Client: The target is an ACT domain-containing protein from Pteridaceae.

Target sequence: MGNGRRSNPYTLHNELNVLSAEVSAHIYNGTDACITLSVPKKRGIWPAIMQTLHSYNIEVVNATLTSNNKTDFHCIHCKLEEESGLDRDDLESLFDDICIRELSIKPCRVQ

Starting minibinder: SNKELEKLFEKIEKAAKKGDKKKALKLIKKLKKKIKSIEDKDELFELIWYIVFDGEGSYQLDQKNIKKEIDKLIKKLEKQIQ

Modelled complex:
Amino acid sequence: MGNGRRSNPYTLHNELNVLSAEVSAHIYNGTDACITLSVPKKRGIWPAIMQTLHSYNIEVVNATLTSNNKTDFHCIHCKLEEESGLDRDDLESLFDDICIRELSIKPCRVQ
Amino acid sequence: SNKELEKLFEKIEKAAKKGDKKKALKLIKKLKKKIKSIEDKDELFELIWYIVFDGEGSYQLDQKNIKKEIDKLIKKLEKQIQ
């Protein structure tokens, strides 16, 4: 009376996992900015960030790079040129473009 | 970018993880010579960051002194291996 039972575990784990990114920017004291981002880890993203900020004449002063094996959490302190007219939305859009280009992810805002 | 440099970092990582300290330190000496030809310091920093910290943890980067930051990371890597 024995029947062979087959366990056929179809799992869709990867289909249920959504990669996400978050970016927020804050400008203070007129020309200082802090940009916080959370993105999936990918080699090349840091040079891409630096190149993009440089192309807009945004000086990176320092950064805190925090990572685990899956996610990068970075806080970047920048100086803006007064004449640039760049605001919070501009900074967040710059990082949106980086994330779309490098990761194919449109970041969300925390606020 | 520089595939030869990427392969060198991979060899250093493998030797360090296997505990082959003499090989890892010899490869780091080779790395120091190649650093002189590297223009993209941000790419170099990212590569060392993944070697030294295995891409995990927190690092406080002073971007204005990127060359000194790179030197400090290499010395830290040597210290961890020795």
């Amino acid at each position: 009376m024995g029947n062979g039972r087959r366990s056929n575990p179809y799992t869709l784990h990867n289909e249920l996992n959504v990669l996400s990114a978050e970016v927020s920017a804050h400008i203070y004291n007129g020309t200082d900015a802090c940009i916080t981002l959370s993105v999936p880890k990918k080699r090349g993203i840091w040079p891409a960030i630096m190149q993009t900020l440089h192309s807009y004449n945004i000086e990176v002063v320092n950064a805190t790079l925090t990572s685990n094996n899956k996610t990068d959490f970075h806080c970047i302190h920048c100086k803006l040129e007064e004449e640039s007219g760049l605001d919070r939305d501009d900074l967040e859009s710059l990082f949106d473009d980086i994330c779309i280009r490098e990761l194919s992810i449109k970041p969300c805002r925390v606020q | 970018s520089n595939k030869e440099l990427e392969k060198l970092f991979e060899k250093i990582e493998k030797a360090a993880k296997k505990g082959d300290k003499k090989k890892a330190l010899k490869l780091i000496k080779k790395l120091k010579k190649k650093i002189k030809s590297i223009e993209d310091k941000d790419e170099l920093f990212e590569l060392i960051w993944y070697i030294v910290f295995d891409g995990e943890g927190s690092y406080q980067l002073d971007q204005k002194n990127i060359k000194k930051e790179i030197d400090k990371l290499i010395k830290k890597l040597e210290k961890q291996i020795q």

Consultant: All structures and binding changes discussed here come from computer prediction, not from measurement.

Client: What happens with the binder substitutions Y50L and Q60R?

Consultant: They underperform badly in silico, so the starting design remains the current lead. Originally, binder Y50 rests against target K41, and binder Q60 hydrogen-bonds to target T64. The variant has no reliable predicted placement, so neither substitution can be singled out.

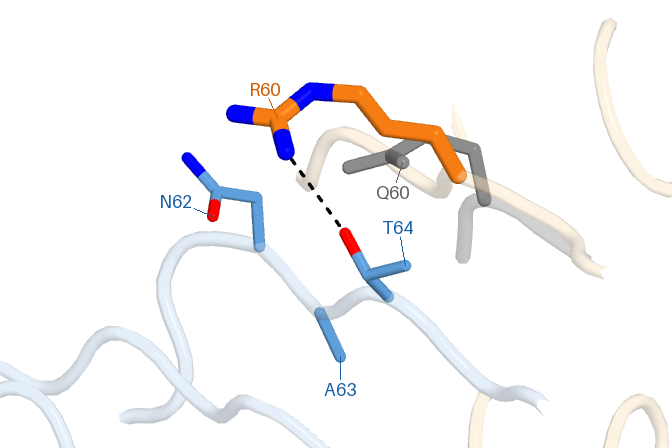
Binder Q60R beside target N62, A63 and T64, with the old side chain gray, the new one orange and target residues blue. In every panel, a dashed line is a polar contact in that particular model; only those that persist from model to model count as bonds in the text.

Client: And L47Q with Y50S?

Consultant: This pair is expected to enhance affinity and becomes the current lead. Both sit in the binder's third helix, where L47 touches target R43 and Y50 touches target K41. Neither replacement keeps a consistent contact, so contacts don't explain the gain. Smaller or more polar side chains may simply sit more comfortably beside this charged patch.

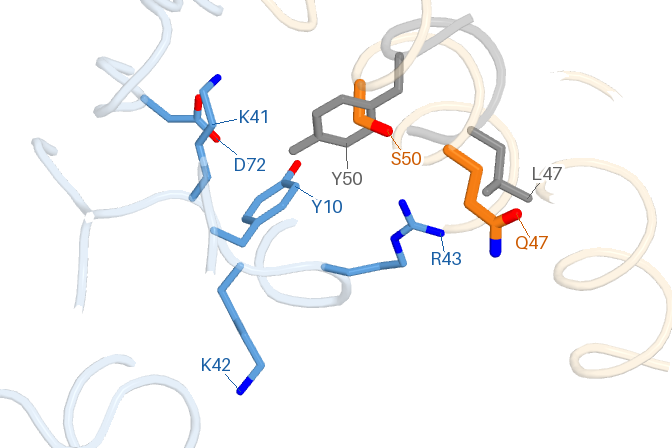
Binder Y50S and L47Q with target Y10, K41, K42, R43 and D72.

Client: How about D42Q, S50E and K64M?

Consultant: They are expected to hurt considerably and are dropped. Binder Q42 stays against target P47 and M50 and adds a hydrogen bond to target W46, while binder E50 forms a salt bridge with target K41. Binder position 64 only grazes the target either way. However, binder E46 loses its hydrogen bond to the backbone of target I45, which may matter more than the additions.

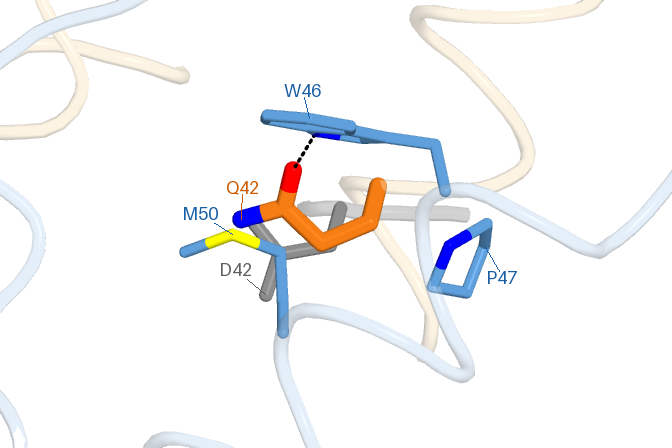
Binder D42Q with target W46, P47 and M50.

Client: What do E39L and D42N do?

Consultant: The variant falls far behind the current lead in silico. Binder loop position 39 has no lasting target contact before or after, and binder N42 lies against target P47 and M50 just as the aspartate does. Each substitution removes a negative charge, but the contacts offer no explanation.

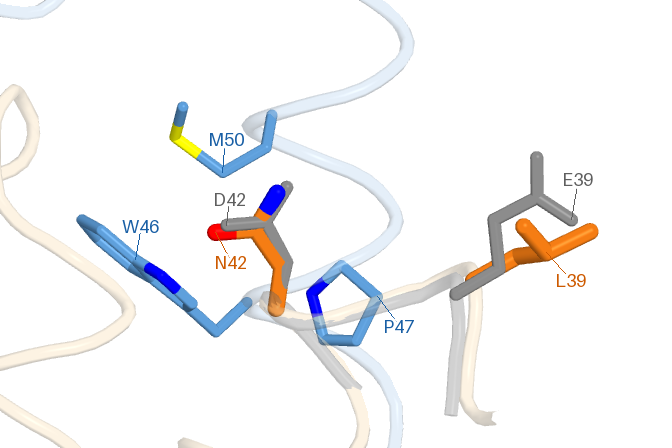
Binder D42N and E39L with target W46, P47 and M50.

Client: What about E13P, D42S and E56D?

Consultant: Together they are expected to reduce affinity, so the current lead stands. Binder S42 still meets target P47 and M50, and binder D56 skims target S67 and N68 as the glutamate does. Binder position 13 loses a faint contact with target R43. Proline there could disturb the first helix, though its effect isn't isolated.

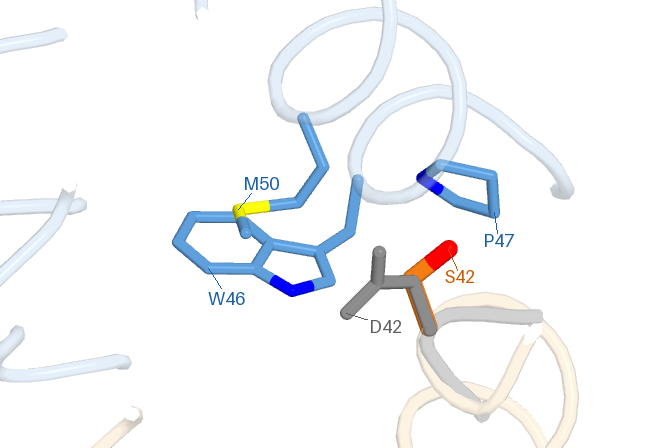
Binder D42S beside target W46, P47 and M50.

Client: How do S58T, L61I and Q63D fare?

Consultant: They underperform in silico and are not kept. This stretch of the binder pairs with a target strand. Binder T58 retains the hydrogen bond to target T66 but fits less closely, while binder I61 keeps its contacts and adds packing with target A63. Binder D63 gives up the glutamine's contact with target M50 and V60 and its backbone bond to target V61. That loosening is a plausible cause.

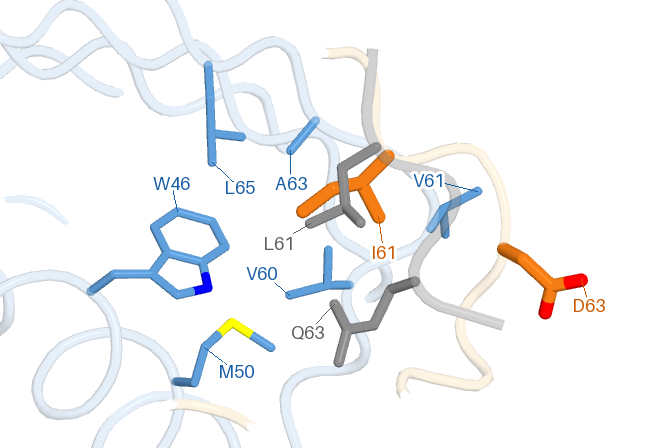
Binder L61I and Q63D with target W46, M50, V60, V61, A63 and L65.

Client: And E13F, D42S and D62N?

Consultant: A large drop in affinity is expected, with no trustworthy arrangement of the complex. In the current lead, binder D42 sits against target P47 and M50, while binder E13 and D62 only brush the target. All three substitutions remove acidic groups, but their effects can't be separated.

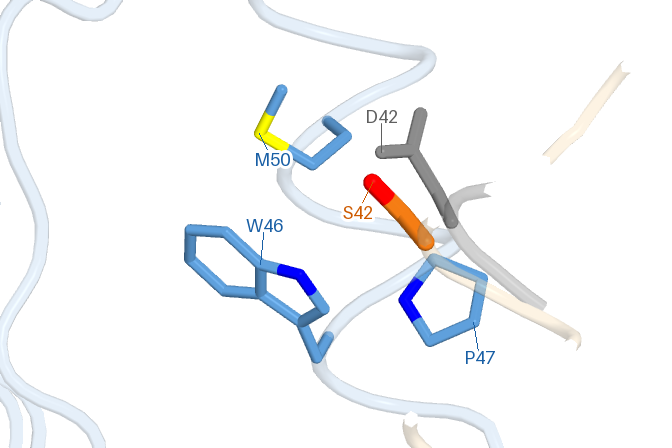
Binder D42S near target W46, P47 and M50.

Client: What comes of W49R, E56G and Q63G?

Consultant: This variant outperforms the current lead in silico and replaces it. Binder W49 spreads across target L65, S67, D72 and H74. Arginine keeps the L65 contact and hydrogen-bonds to S67, so its long stem and polar tip may suit this mixed surface. Binder G56 remains peripheral, and binder G63 keeps the backbone bond to target V61 despite losing side-chain packing. A salt bridge also appears between binder E6 and target R43. No single change can take the credit.

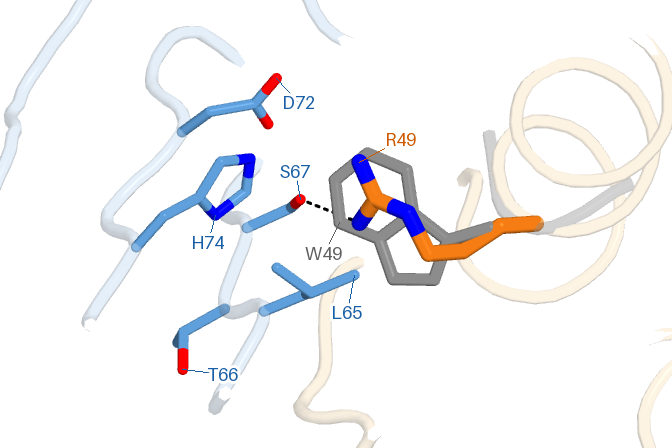
Binder W49R with target L65, T66, S67, D72 and H74.

Client: What about D42G, R49L and F53L?

Consultant: They are expected to hurt substantially, leaving the current lead in place. Binder G42 loses target M50 and scarcely reaches target P47. Binder L49 still touches target L65, but its side chain cannot hydrogen-bond to target S67. Binder L53 gains contact with that serine, yet hydrogen bonds from binder E46 to target I45 and binder S58 to target T66 disappear. The interface seems to loosen broadly.

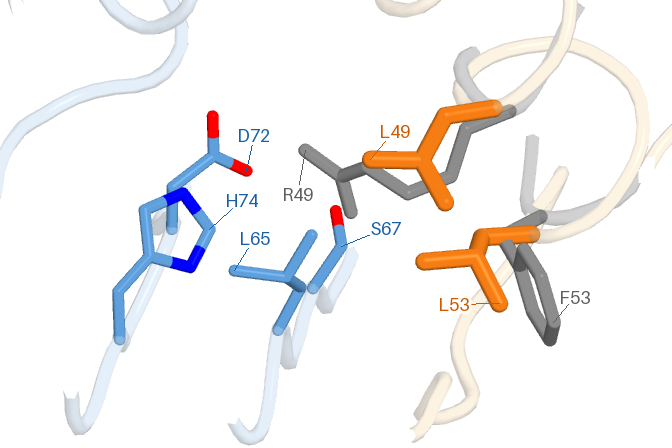
Binder R49L and F53L with target L65, S67, D72 and H74.

Client: How does the combination E43F, F53L and L61I compare?

Consultant: It underperforms in silico and is set aside. Binder F43 makes less contact with target P47 than the glutamate does, despite its bulk. Binder position 53 shifts from grazing target K41 to leaning on target S67, and binder I61 keeps the leucine's partners. Losing an acid near target R43 might contribute.

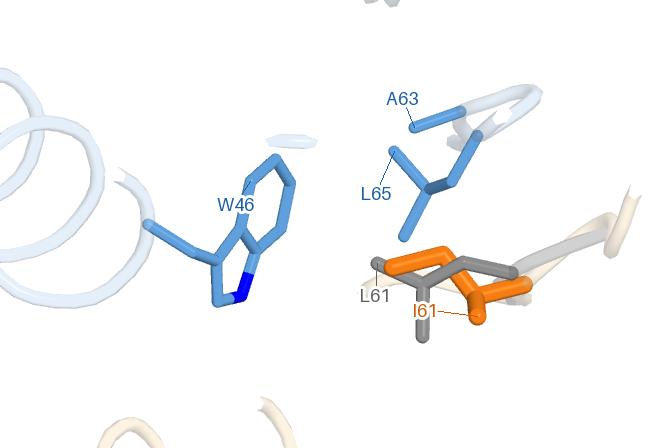
Binder L61I with target W46, A63 and L65.

Client: And L61V, D62F and G63F?

Consultant: These are expected to reduce affinity sharply, and the binder's position becomes uncertain. In the current lead, binder L61 nestles among target W46, A63 and L65, binder D62 skims target V61, and binder G63 bonds to that valine's backbone. Valine may be too short for the hydrophobic patch, or the phenylalanines may crowd the strand's end.

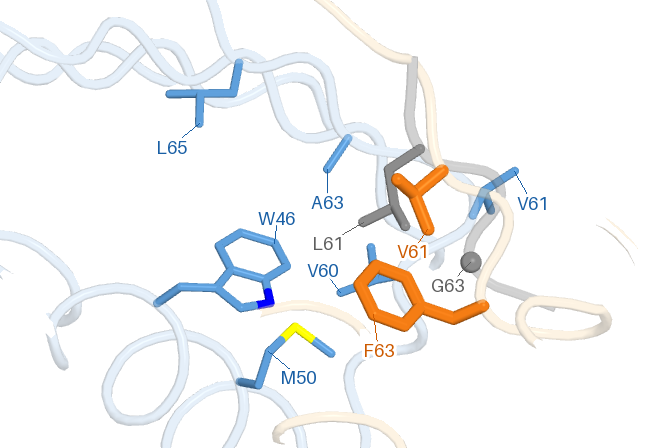
Binder L61V and G63F with target W46, M50, V60, V61, A63 and L65.

Client: What happens with R49N, S58T and D62A?

Consultant: The variant underperforms heavily in silico, without a dependable binding geometry. In the current lead, binder R49 and S58 hydrogen-bond to target S67 and T66, respectively, while binder D62 contributes little contact. Asparagine may lack the arginine's reach, but that is only an inference.

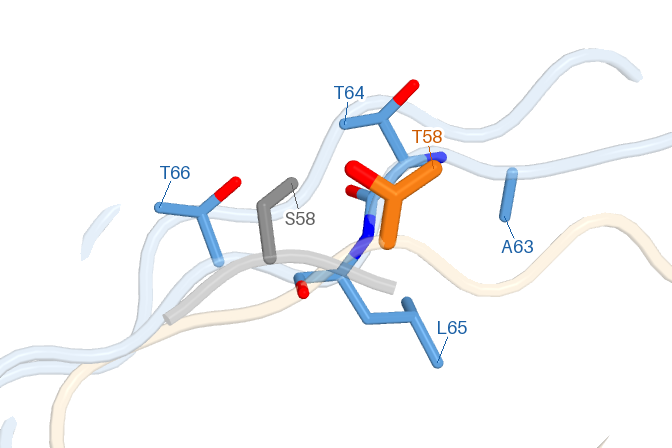
Binder S58T, laid onto the earlier design's pose, with target A63, T64, L65 and T66.

Client: How about E6A, D42N and F45H?

Consultant: They are expected to hurt greatly, and no clear docking emerges. Alanine cannot form binder E6's salt bridge with target R43. Histidine puts a polar ring where binder F45 meets the hydrophobic target W46 and L65, and asparagine removes the binder's charge beside target P47 and M50. Any of these could contribute.

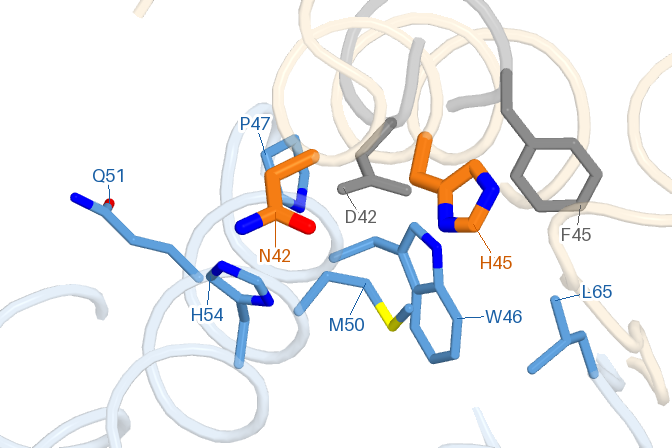
Binder D42N and F45H, laid onto the earlier design's pose, with target W46, P47, M50, Q51, H54 and L65.

Client: And E6A with F45L and E46D?

Consultant: This variant also trails far behind in silico, with its placement unresolved. In the current lead, binder E46 hydrogen-bonds to the backbone of target G44, I45 and W46. That is the start of a helix, where exposed amide groups welcome a carboxylate. Aspartate may fall short of them, though the binder also loses E6's charge and F45's ring.

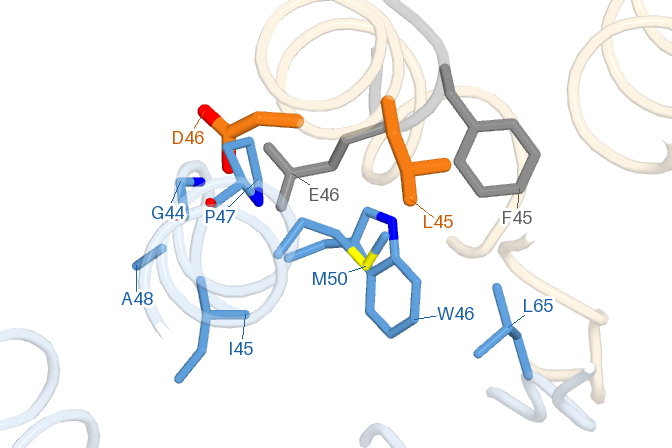
Binder E46D and F45L, laid onto the earlier design's pose, with target G44, I45, W46, P47, A48, M50 and L65.

Client: What do E39L and G55K give?

Consultant: Affinity is expected to fall steeply, and the predicted complex is unreliable. Neither binder loop residue holds a regular target contact in the current lead, so contacts don't account for it. Altered loop shape or a more positive overall charge are possibilities.

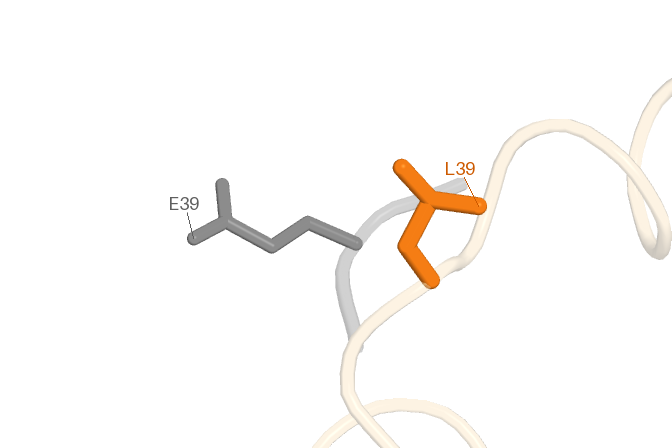
Binder E39L, laid onto the earlier design's pose, with no target residue close enough to be drawn.

Client: What about E46H, Y59F and G63L?

Consultant: They underperform by a wide margin in silico, yielding no convincing fit. Binder Y59 and G63 bond to target L65 and V61 through their backbones, which the replacements could in principle preserve. Histidine, however, lacks the carboxylate that binder E46 offers to the start of the target helix, making it a reasonable suspect.

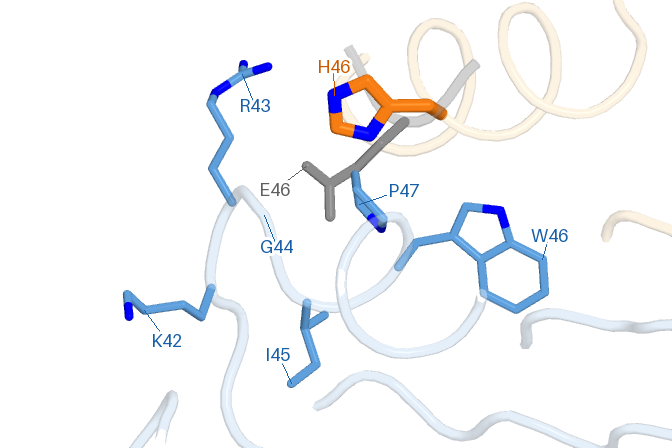
Binder E46H with target K42, R43, G44, I45, W46 and P47.

Client: How do F9L, E43D and N65D fare?

Consultant: They are expected to help, and the variant becomes the current lead. Binder position 43 trades contact with target P47 for a salt bridge with target R43, so the shorter acid may be better placed. Binder positions 9 and 65 have no persistent target contact before or after, although indirect contributions remain possible.

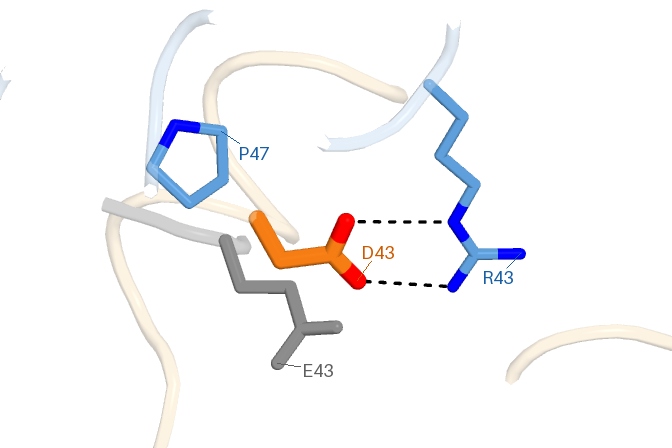
Binder E43D with target R43 and P47.

Client: And D42N, S58T and L61I?

Consultant: The variant underperforms in silico, so the current lead holds. Binder N42 adds a hydrogen bond and packing with target W46, and binder K64 gains a salt bridge with target E59. Meanwhile, binder T58 keeps its hydrogen bond but fits less snugly against target T66, and binder I61 loses target L65. Poorer packing along the strand may outweigh the gains.

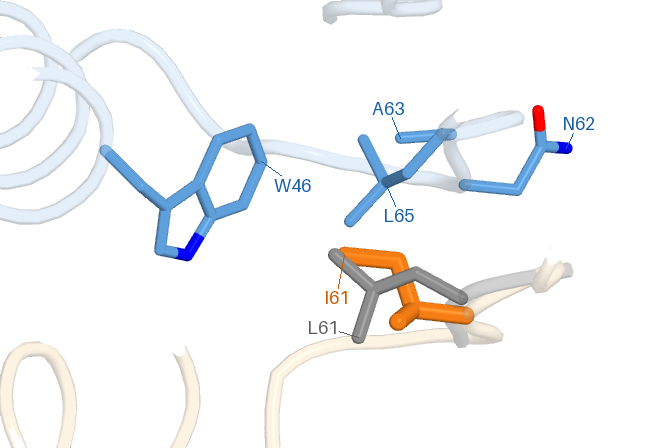
Binder L61I with target W46, N62, A63 and L65.

Client: What happens with E39L and D54P?

Consultant: They are expected to hurt severely, with no settled position for the binder. Neither binder residue consistently touches the target in the current lead. Proline could distort the loop leading into the binder's strand, but every variant containing E39L does much worse, so proline can't be blamed alone.

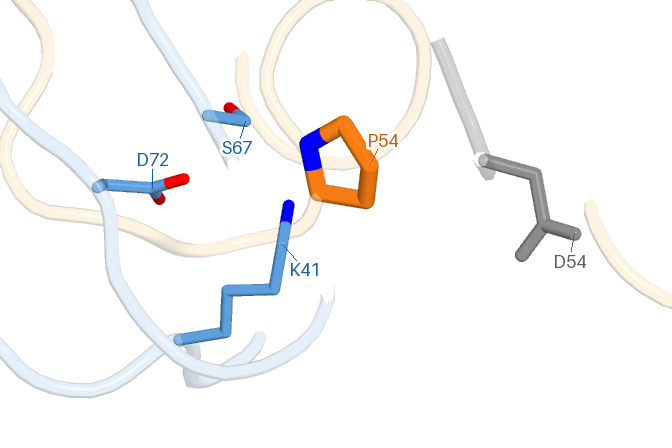
Binder D54P, laid onto the earlier design's pose, with target K41, S67 and D72.

Client: Which design comes out best overall?

Consultant: The one carrying F9L, E43D, L47Q, W49R, Y50S, E56G, Q63G and N65D. It far outperforms the starting design in silico, and its interface is confidently predicted.

Final sequence: SNKELEKLLEKIEKAAKKGDKKKALKLIKKLKKKIKSIEDKDDLFEQIRSIVFDGGGSYQLDGKDIKKEIDKLIKKLEKQIQ

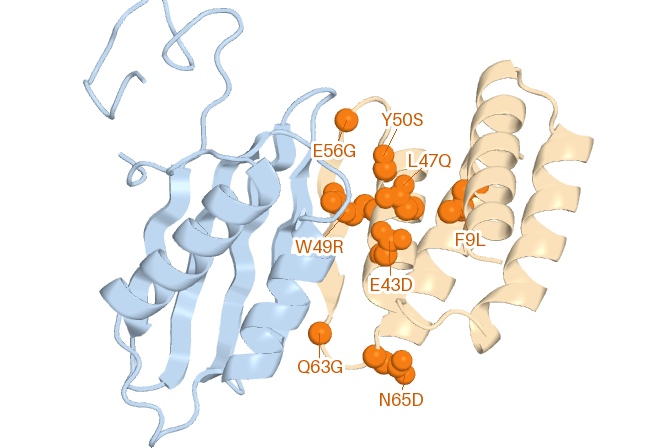
The final complex, with the target pale blue, the binder pale orange and side chains that differ from the start as orange spheres.

Client: So what does this target want from a binder?

Consultant: The predictions favor a helix and a strand working together. Binder G57, Y59, L61 and G63 pair through their backbones with target S67, L65, A63 and V61, while polar binder S58 and Q60 hydrogen-bond to target T66 and T64. Hydrophobic binder F45 and L61 cover target W46 and L65.

On the helix, the favored pattern is a glutamate at binder 46 to cap the target helix, with binder D42 against target P47 and M50. Acids at binder 6 and 43 pair with target R43, which binder Q47 also touches. Binder R49 spans target L65 and S67 and, in the final design, forms a salt bridge with target D72. A small serine suits binder 50.

The predictions disfavor variants that replace binder D42, F45 or E46, shorten R49, put beta-branched residues at 58 or 61, add bulk at 63, introduce prolines or carry E39L. Since substitutions always come in groups, these are patterns rather than isolated effects, and extra contacts alone don't guarantee better predicted binding.